# A minibinder against an L,D-transpeptidase domain

The binder covers a short helix and the neighboring loops on an L,D-TPase catalytic domain-containing protein from Alphaproteobacteria. This surface mixes leucines and aromatic rings with positively charged arginines. All structures and binding outcomes here come from computed models of the target and binder together, and none is measured.

Target sequence: MTRTIPHGGIAATILLLAGWGAATAQPPAIEGSVDMIVVEKAAHRMTLYKGDRLVRTYRISLGGGGLAPKVRAGDRRTPEGDYRITGRNPNSRFHLSLRIGYPTPAQIAAARAKGIDPGGDIMIHGLPNGRGALAALYQGRDWTDGCIALTDPEIEEVWKLVRDGARVRITP

Starting binder, 66 residues: QDAREAIARFLSGLSPEDRAAFLESAREMLESGSISVEELYELIKRRLGPDASIPFADFDRWLREQ

Backbone model:
Amino acid sequence: MTRTIPHGGIAATILLLAGWGAATAQPPAIEGSVDMIVVEKAAHRMTLYKGDRLVRTYRISLGGGGLAPKVRAGDRRTPEGDYRITGRNPNSRFHLSLRIGYPTPAQIAAARAKGIDPGGDIMIHGLPNGRGALAALYQGRDWTDGCIALTDPEIEEVWKLVRDGARVRITP
Amino acid sequence: QDAREAIARFLSGLSPEDRAAFLESAREMLESGSISVEELYELIKRRLGPDASIPFADFDRWLREQ
Repeated sequence: MTRTIPHGGIAATILLLAGWGAATAQPPAIEGSVDMIVVEKAAHRMTLYKGDRLVRTYRISLGGGGLAPKVRAGDRRTPEGDYRITGRNPNSRFHLSLRIGYPTPAQIAAARAKGIDPGGDIMIHGLPNGRGALAALYQGRDWTDGCIALTDPEIEEVWKLVRDGARVRITP
Repeated sequence: QDAREAIARFLSGLSPEDRAAFLESAREMLESGSISVEELYELIKRRLGPDASIPFADFDRWLREQ
């Protein structure tokens, strides 16, 4: 008998990624299905929901003026409160932007009574244009003027998943 | 001198456009306080790997020359 073992080298050369690298992959989510965004400022976390179901979670950058809530233009702080997504800019200077409805009419009225400019133009957005490859420099740091920032792939995902008029809750 | 060579090695892993953008971004973030000199140093060291040896003092001196 001259045959000892059939050549089965094909089976030996296929590496399966079992157990390592296969963990935590997120399933595809339906575009436009997210109706709630929760931002936890101290945790530097943004979570997307469809109803009560957690869809995605991101590490975020906030305003560089510290974790106290925004009270005026130029303080570089991220506001707290309940808002809605009120607009989109696909031609953003920060890749893509979703507009948060800060200040609310109540906040405008309160600021006006105190002679304060409450500021505005608070967005959820990506990295500055031309800097998308520099995520490692930007992540983990509060570099904005009060906006909420993600990496460019992350804001692309948020853009697709979040419906117009989705609620935004920003907490401490 | 060794710091210049190590940093040149880090920057050579970036395209010319990304290299310029990195330096500009780092300058802006240092000026605003969004990153410290120590944090930038640790970021570069992590990218270079465990065999890179850049004393902090040499890095800090190189950075001031930019």

Each candidate makes replacements in the incumbent, the best binder so far, and is compared with it. Residues belong to the binder unless marked as the target's.

## The binder's loop and third helix

The first candidate is Ser34Pro/Glu39Asp. In the loop, Ser34 hydrogen-bonds to the backbone of target Asp142 and rests on target Trp143, while Glu39 grazes target Arg141. According to the structural model, the pair sharply decreases binding. No reliable placement emerges. Proline lacks serine's hydroxyl and restricts the backbone, which may disturb the loop.

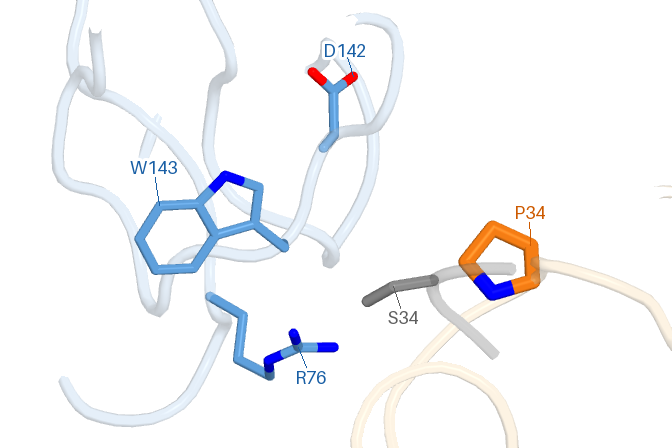
Ser34Pro overlaid on the incumbent's pose near target Arg76, Asp142 and Trp143, with the old side chain gray, the new one orange and target residues blue. Each close-up shows one of several predicted models, with close polar atoms joined by dashes; only those that persist from model to model count as bonds in the text.

Ile35Gln/Leu43Ile changes two hydrophobic contacts: Ile35 lies against target Arg141, and Leu43, in the third helix, against target Leu137. The predicted verdict is greatly reduced binding, and the docking is uncertain. Glutamine may be too polar for arginine's hydrocarbon stem, or isoleucine's branch near the backbone may fit poorly.

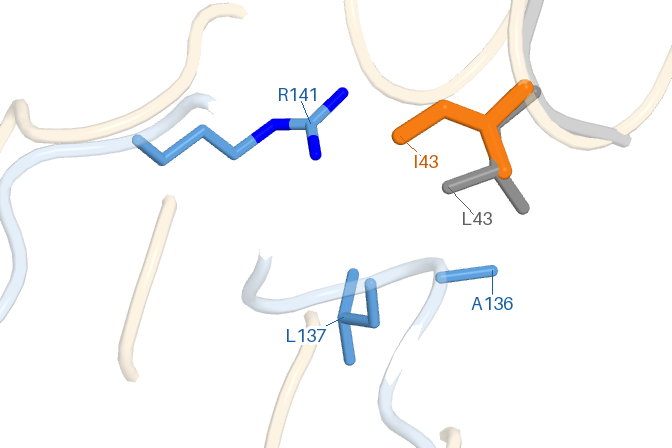
Leu43Ile overlaid on the incumbent's pose, with target Ala136, Leu137 and Arg141.

Glu28Val/Leu43Val replaces a salt-bridge partner of target Arg131 along with the leucine touching target Leu137. Modelled binding shows a large loss relative to the incumbent. Val28 makes no lasting contact, and Val43 only brushes target Ala136 and Arg141. Ala21 now leans on target Arg131, while Ser25 stops doing so. Lost charge pairing and a shorter hydrophobic reach could both contribute.

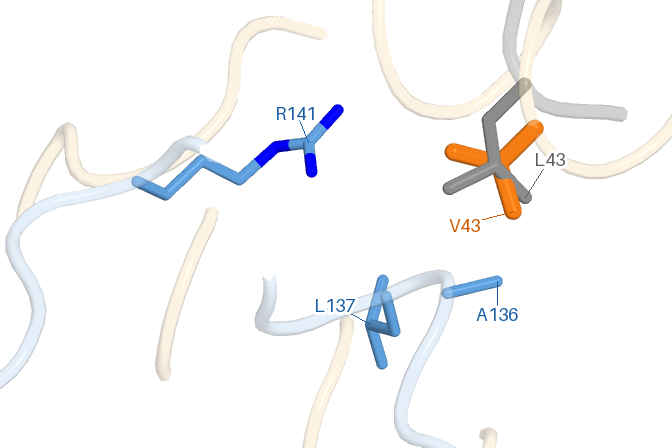
Leu43Val with target Ala136, Leu137 and Arg141.

In Phe22Tyr/Ile35Val/Leu43Lys/Arg47Tyr, the original Phe22 sits on target Leu134 and Leu137, Ile35 on target Arg141, and Leu43 on target Leu137; Arg47 skims target Ala136. The model has binding falling steeply and finds no dependable pose. A hydroxyl and a charge beside the target's leucines are plausible liabilities, but the four replacements cannot be separated.

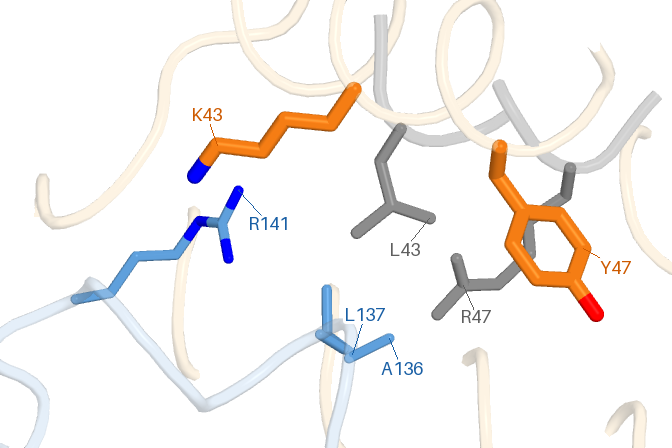
Arg47Tyr and Leu43Lys overlaid on the incumbent's pose, with target Ala136, Leu137 and Arg141.

Ser32Glu/Ser34Tyr alters a serine that lightly touches target Arg76 and the one that meets target Asp142 and Trp143. The computed verdict is reduced binding. Glu32 finds no steady partner. Tyr34 stays against target Trp143 but hydrogen-bonds to target Arg76 instead of Asp142, so its ring may be too large to sit as serine does.

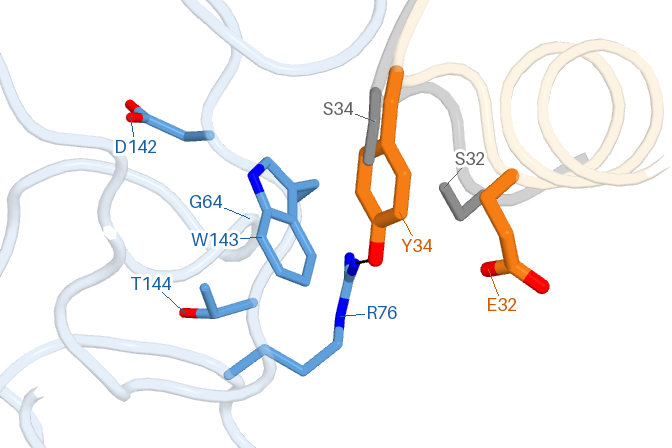
Ser34Tyr and Ser32Glu with target Arg76, Asp142 and Trp143.

## The faces of the second and third helices

Ser25Lys/Arg47Met comes next. Ser25, in the second helix, nestles against target Arg131 and Tyr138 and hydrogen-bonds to both; Arg47 has only its faint contact with target Ala136. Predicted binding falls far below the incumbent's, and the complex is poorly defined. Lysine probably crowds the site and puts positive charge beside an arginine.

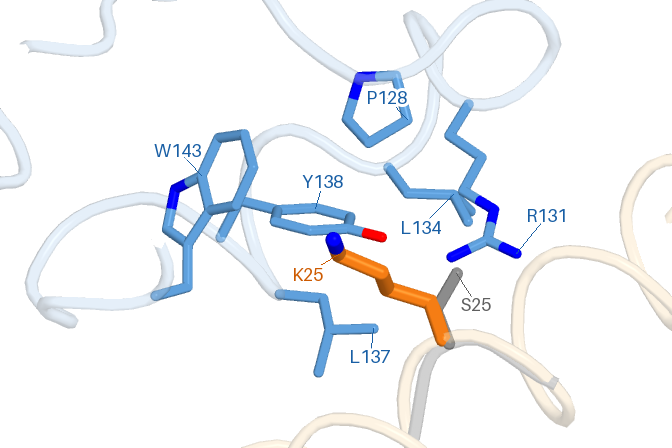
Ser25Lys overlaid on the incumbent's pose, with target Arg131, Leu134, Leu137 and Tyr138.

Ser25Thr/Arg47Tyr changes the same residues, facing target Arg131 and Tyr138 and target Ala136 respectively. According to the model, binding decreases greatly. Thr25 keeps the hydrogen bond to target Arg131, loses the one to Tyr138, and presses on target Leu137 and Tyr138. Tyr47 and Leu43 settle on target Ala136, but Met29 leaves target Arg141. Even an added methyl at position 25 may unsettle the fit, though Tyr47 could share responsibility.

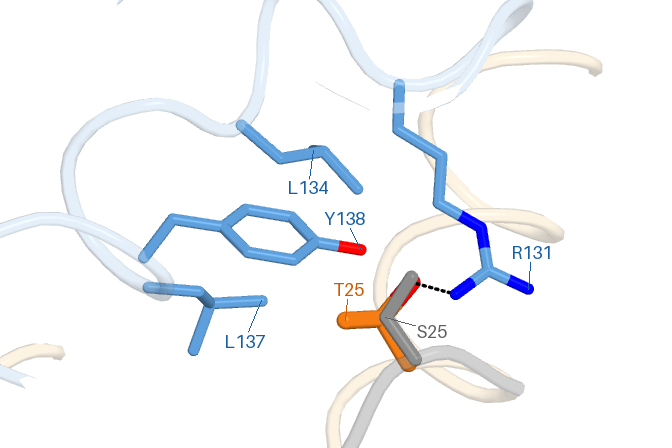
Ser25Thr with target Arg131, Leu134, Leu137 and Tyr138.

Ala21Lys/Arg47Asn replaces two marginal contacts: Ala21 grazes target Gly130, Arg131 and Leu134, and Arg47 grazes target Ala136. The predicted verdict is much weaker binding, without a trustworthy pose. Such light contacts explain little, although lysine could be repelled by target Arg131.

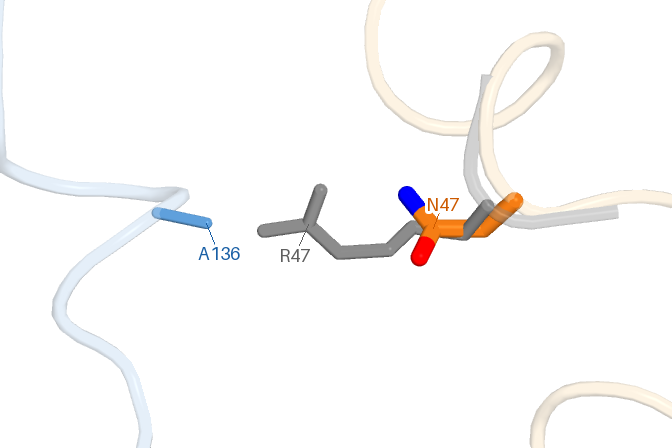
Arg47Asn overlaid on the incumbent's pose, with target Ala136.

Ser25Val/Ile35Asp replaces the serine bonded to target Arg131 and Tyr138 and the isoleucine lying along target Arg141. The result for modelled binding is a heavy loss, with no clear docking arrangement. Valine is branched like threonine and may crowd the site, while aspartate gives up hydrophobic surface and may not reach the arginine's charged tip.

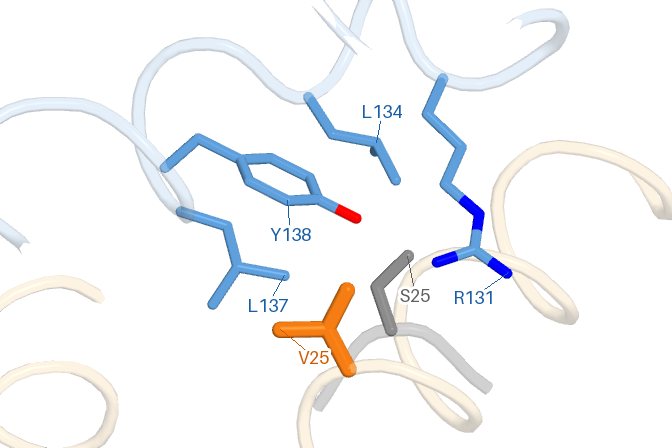
Ser25Val overlaid on the incumbent's pose, with target Arg131, Leu134, Leu137 and Tyr138.

## The rim and center of the contact

Asp18Asn/Glu39Gln turns two acids into amides. Asp18 just reaches target Ala133 and Leu134, and Glu39 just reaches target Arg141. According to the structural model, binding increases, and this candidate becomes the incumbent. Both new residues keep the same faint contacts, which leave the gain unexplained.

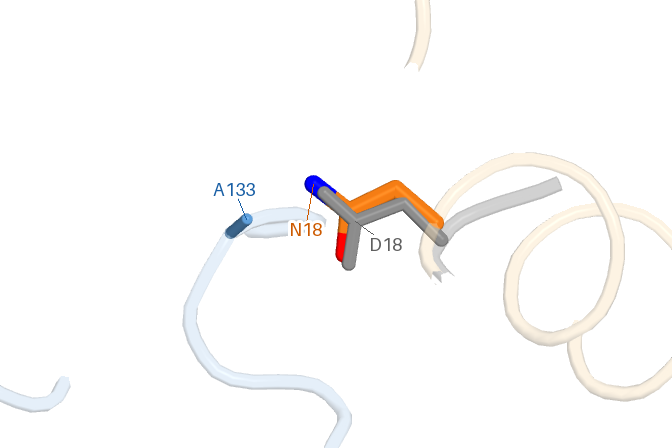
Asp18Asn with target Ala133.

Ile7Val/Ser25Ala/Ser34Ala/Lys45Met combines two positions lacking steady target contact, 7 and 45, with the serines that hydrogen-bond to target Arg131 and Tyr138 (Ser25) and target Asp142 (Ser34). The predicted verdict is improved binding, and all four replacements join Asn18 and Gln39 in the new incumbent. Ala25 still fits against target Arg131 and Tyr138, and Ala34 against target Trp143, without the hydrogen bonds. Val7 and Met45 stay off the target. Small size seems to matter more than a hydroxyl at 25 and 34, though no single replacement can be credited.

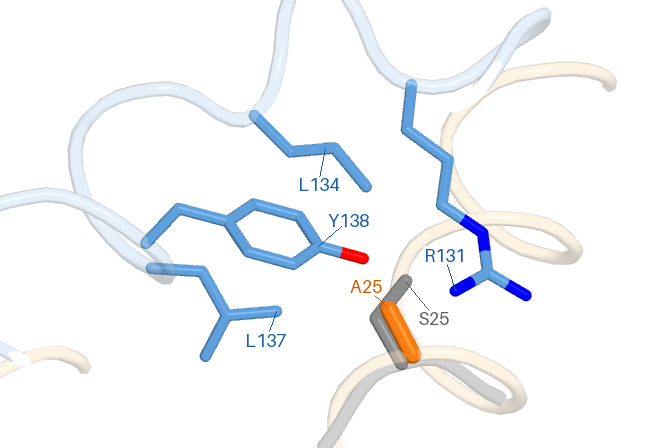
Ser25Ala with target Arg131, Leu134, Leu137 and Tyr138.

Gln39Glu/Leu43His restores the acid near target Arg141 and replaces Leu43, which in this incumbent covers target Ala136 and Leu137. Computed binding shows a large loss, and the binder has no reliable placement. A polar imidazole is probably a poor match for these nonpolar partners.

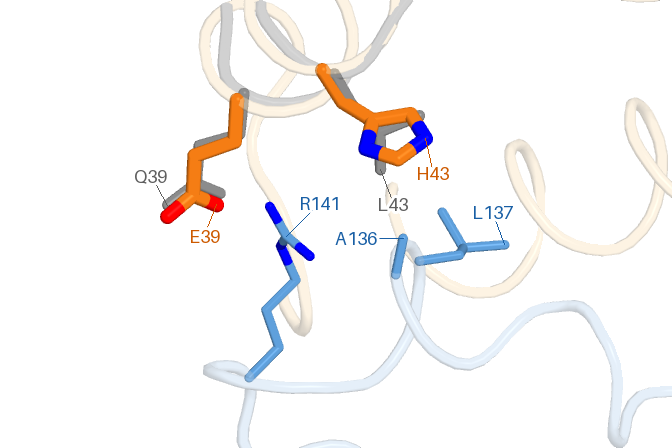
Leu43His and Gln39Glu overlaid on the incumbent's pose, with target Ala136, Leu137 and Arg141.

Asn18Asp/Glu31Ala/Ser36Thr/Gln39Glu brings back both original acids. Asn18 brushes target Gly130, Ala133 and Leu134, and Gln39 brushes target Arg141; Glu31 and Ser36 make no sustained contact. The model leaves binding essentially unaffected, so the incumbent stays. Asp18 still grazes target Ala133 and Leu134, Ala31 and Thr36 remain clear, and Glu39 forms a salt bridge with target Arg141. The amides therefore seem dispensable in this setting, and Glu39's acceptability points to histidine as the previous candidate's problem.

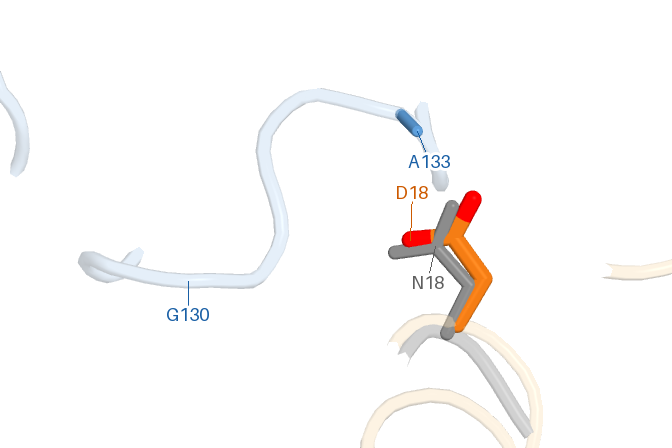
Asn18Asp with target Gly130 and Ala133.

## The helices facing target Leu137 and Arg131

Ala20Glu/Leu43His pairs a position that has no steady contact with the leucine over target Ala136 and Leu137. The computed verdict is greatly reduced binding. Glu20 stays clear, His43 touches the same partners as leucine, and Gln39 now rests on target Arg141. The contacts show no obvious defect, so the cost may lie in burying histidine's polar ring.

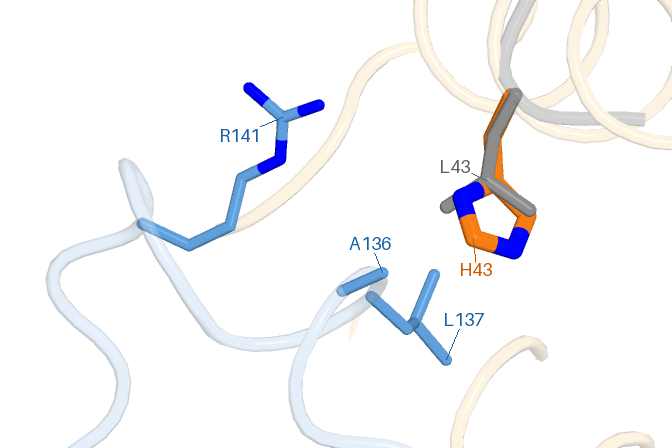
Leu43His with target Ala136, Leu137 and Arg141.

Leu43His/Ile54Leu changes that same contact with target Ala136 and Leu137, plus a loop residue that does not engage the target. Predicted binding ends far below the incumbent's. His43 retains both partners and Leu54 gains none, but the pose shifts. Similar losses with three different companion replacements make histidine the likely cause.

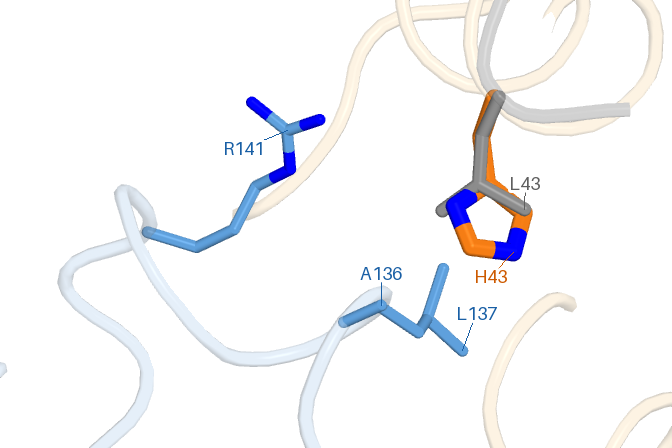
Leu43His beside target Ala136, Leu137 and Arg141.

Glu24Trp/Ala25Glu/Met29Trp/Ile35Phe enlarges four interface residues. Glu24 forms a salt bridge with target Arg131, and Ala25 meets target Arg131 and Tyr138. Met29 spans target Leu137, Tyr138 and Arg141, and Ile35 also contacts that arginine. According to the model, binding drops sharply, leaving no credible pose. The added bulk probably keeps the surfaces apart, and Trp24 cannot pair charges as glutamate does.

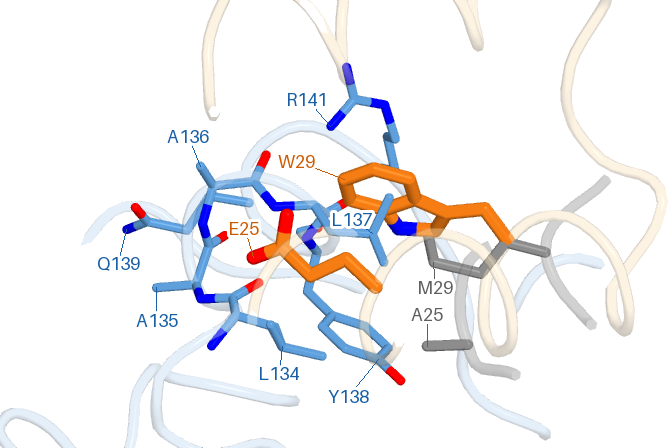
Ala25Glu and Met29Trp overlaid on the incumbent's pose, with target Leu134, Leu137, Tyr138 and Arg141.

Glu24Gln/Glu28Asp alters both glutamates that form salt bridges with target Arg131. The predicted verdict is much weaker binding, and the pose is uncertain. One replacement removes a charge and the other shortens the side chain, suggesting that this arginine needs charge, reach or both.

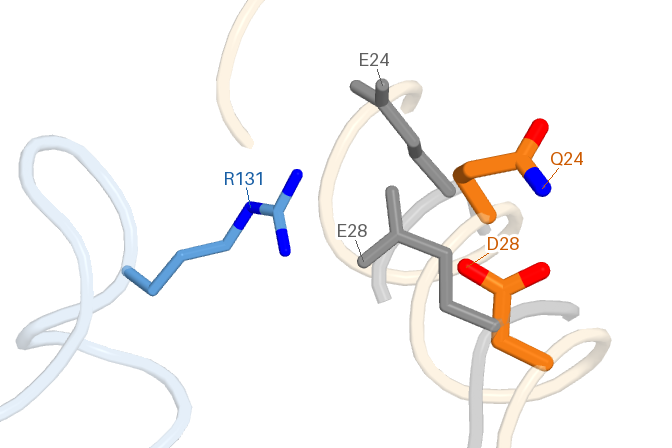
Glu24Gln and Glu28Asp with target Arg131.

## The resulting interface

The best design carries Ile7Val/Asp18Asn/Ser25Ala/Ser34Ala/Glu39Gln/Lys45Met. It is predicted to bind far better than the starting binder, with a confidently modelled interface.

Final sequence: QDAREAVARFLSGLSPENRAAFLEAAREMLESGAISVEQLYELIMRRLGPDASIPFADFDRWLREQ

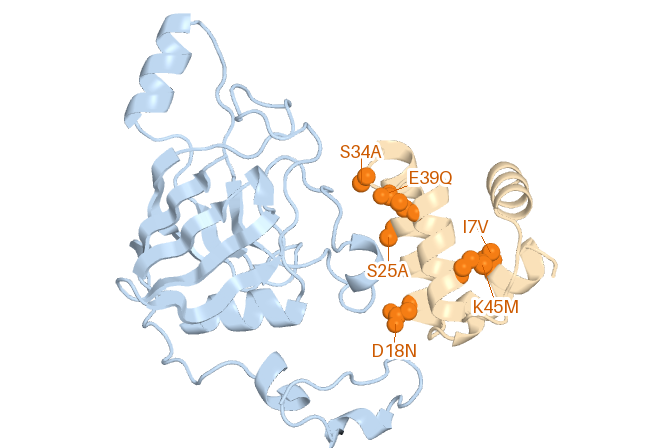
The final complex, with the target pale blue, the binder pale orange and side chains that differ from the start shown as orange spheres.

The predictions favor a hydrophobic center built from Phe22 on target Leu134 and Leu137, Met29 across target Leu137, Tyr138 and Arg141, Ile35 along target Arg141, and Leu43 on target Ala136 and Leu137. Position 43 has the clearest preference, since candidates with isoleucine, valine, lysine or histidine there all fare far worse. Beside this center, the models favor glutamates at 24 and 28 to pair with target Arg131.

Small side chains suit position 25, against target Arg131 and Tyr138, and position 34, against target Trp143, and alanine serves at both without a hydrogen bond. Rim positions 18 and 39 accept either an acid or its amide.

Because replacements always come in groups, individual preferences remain inferences. The predictions argue against branched or long residues at 25, proline or tyrosine at 34, polar or bulky aromatic replacements in the hydrophobic center, and weakening the glutamate pair around target Arg131.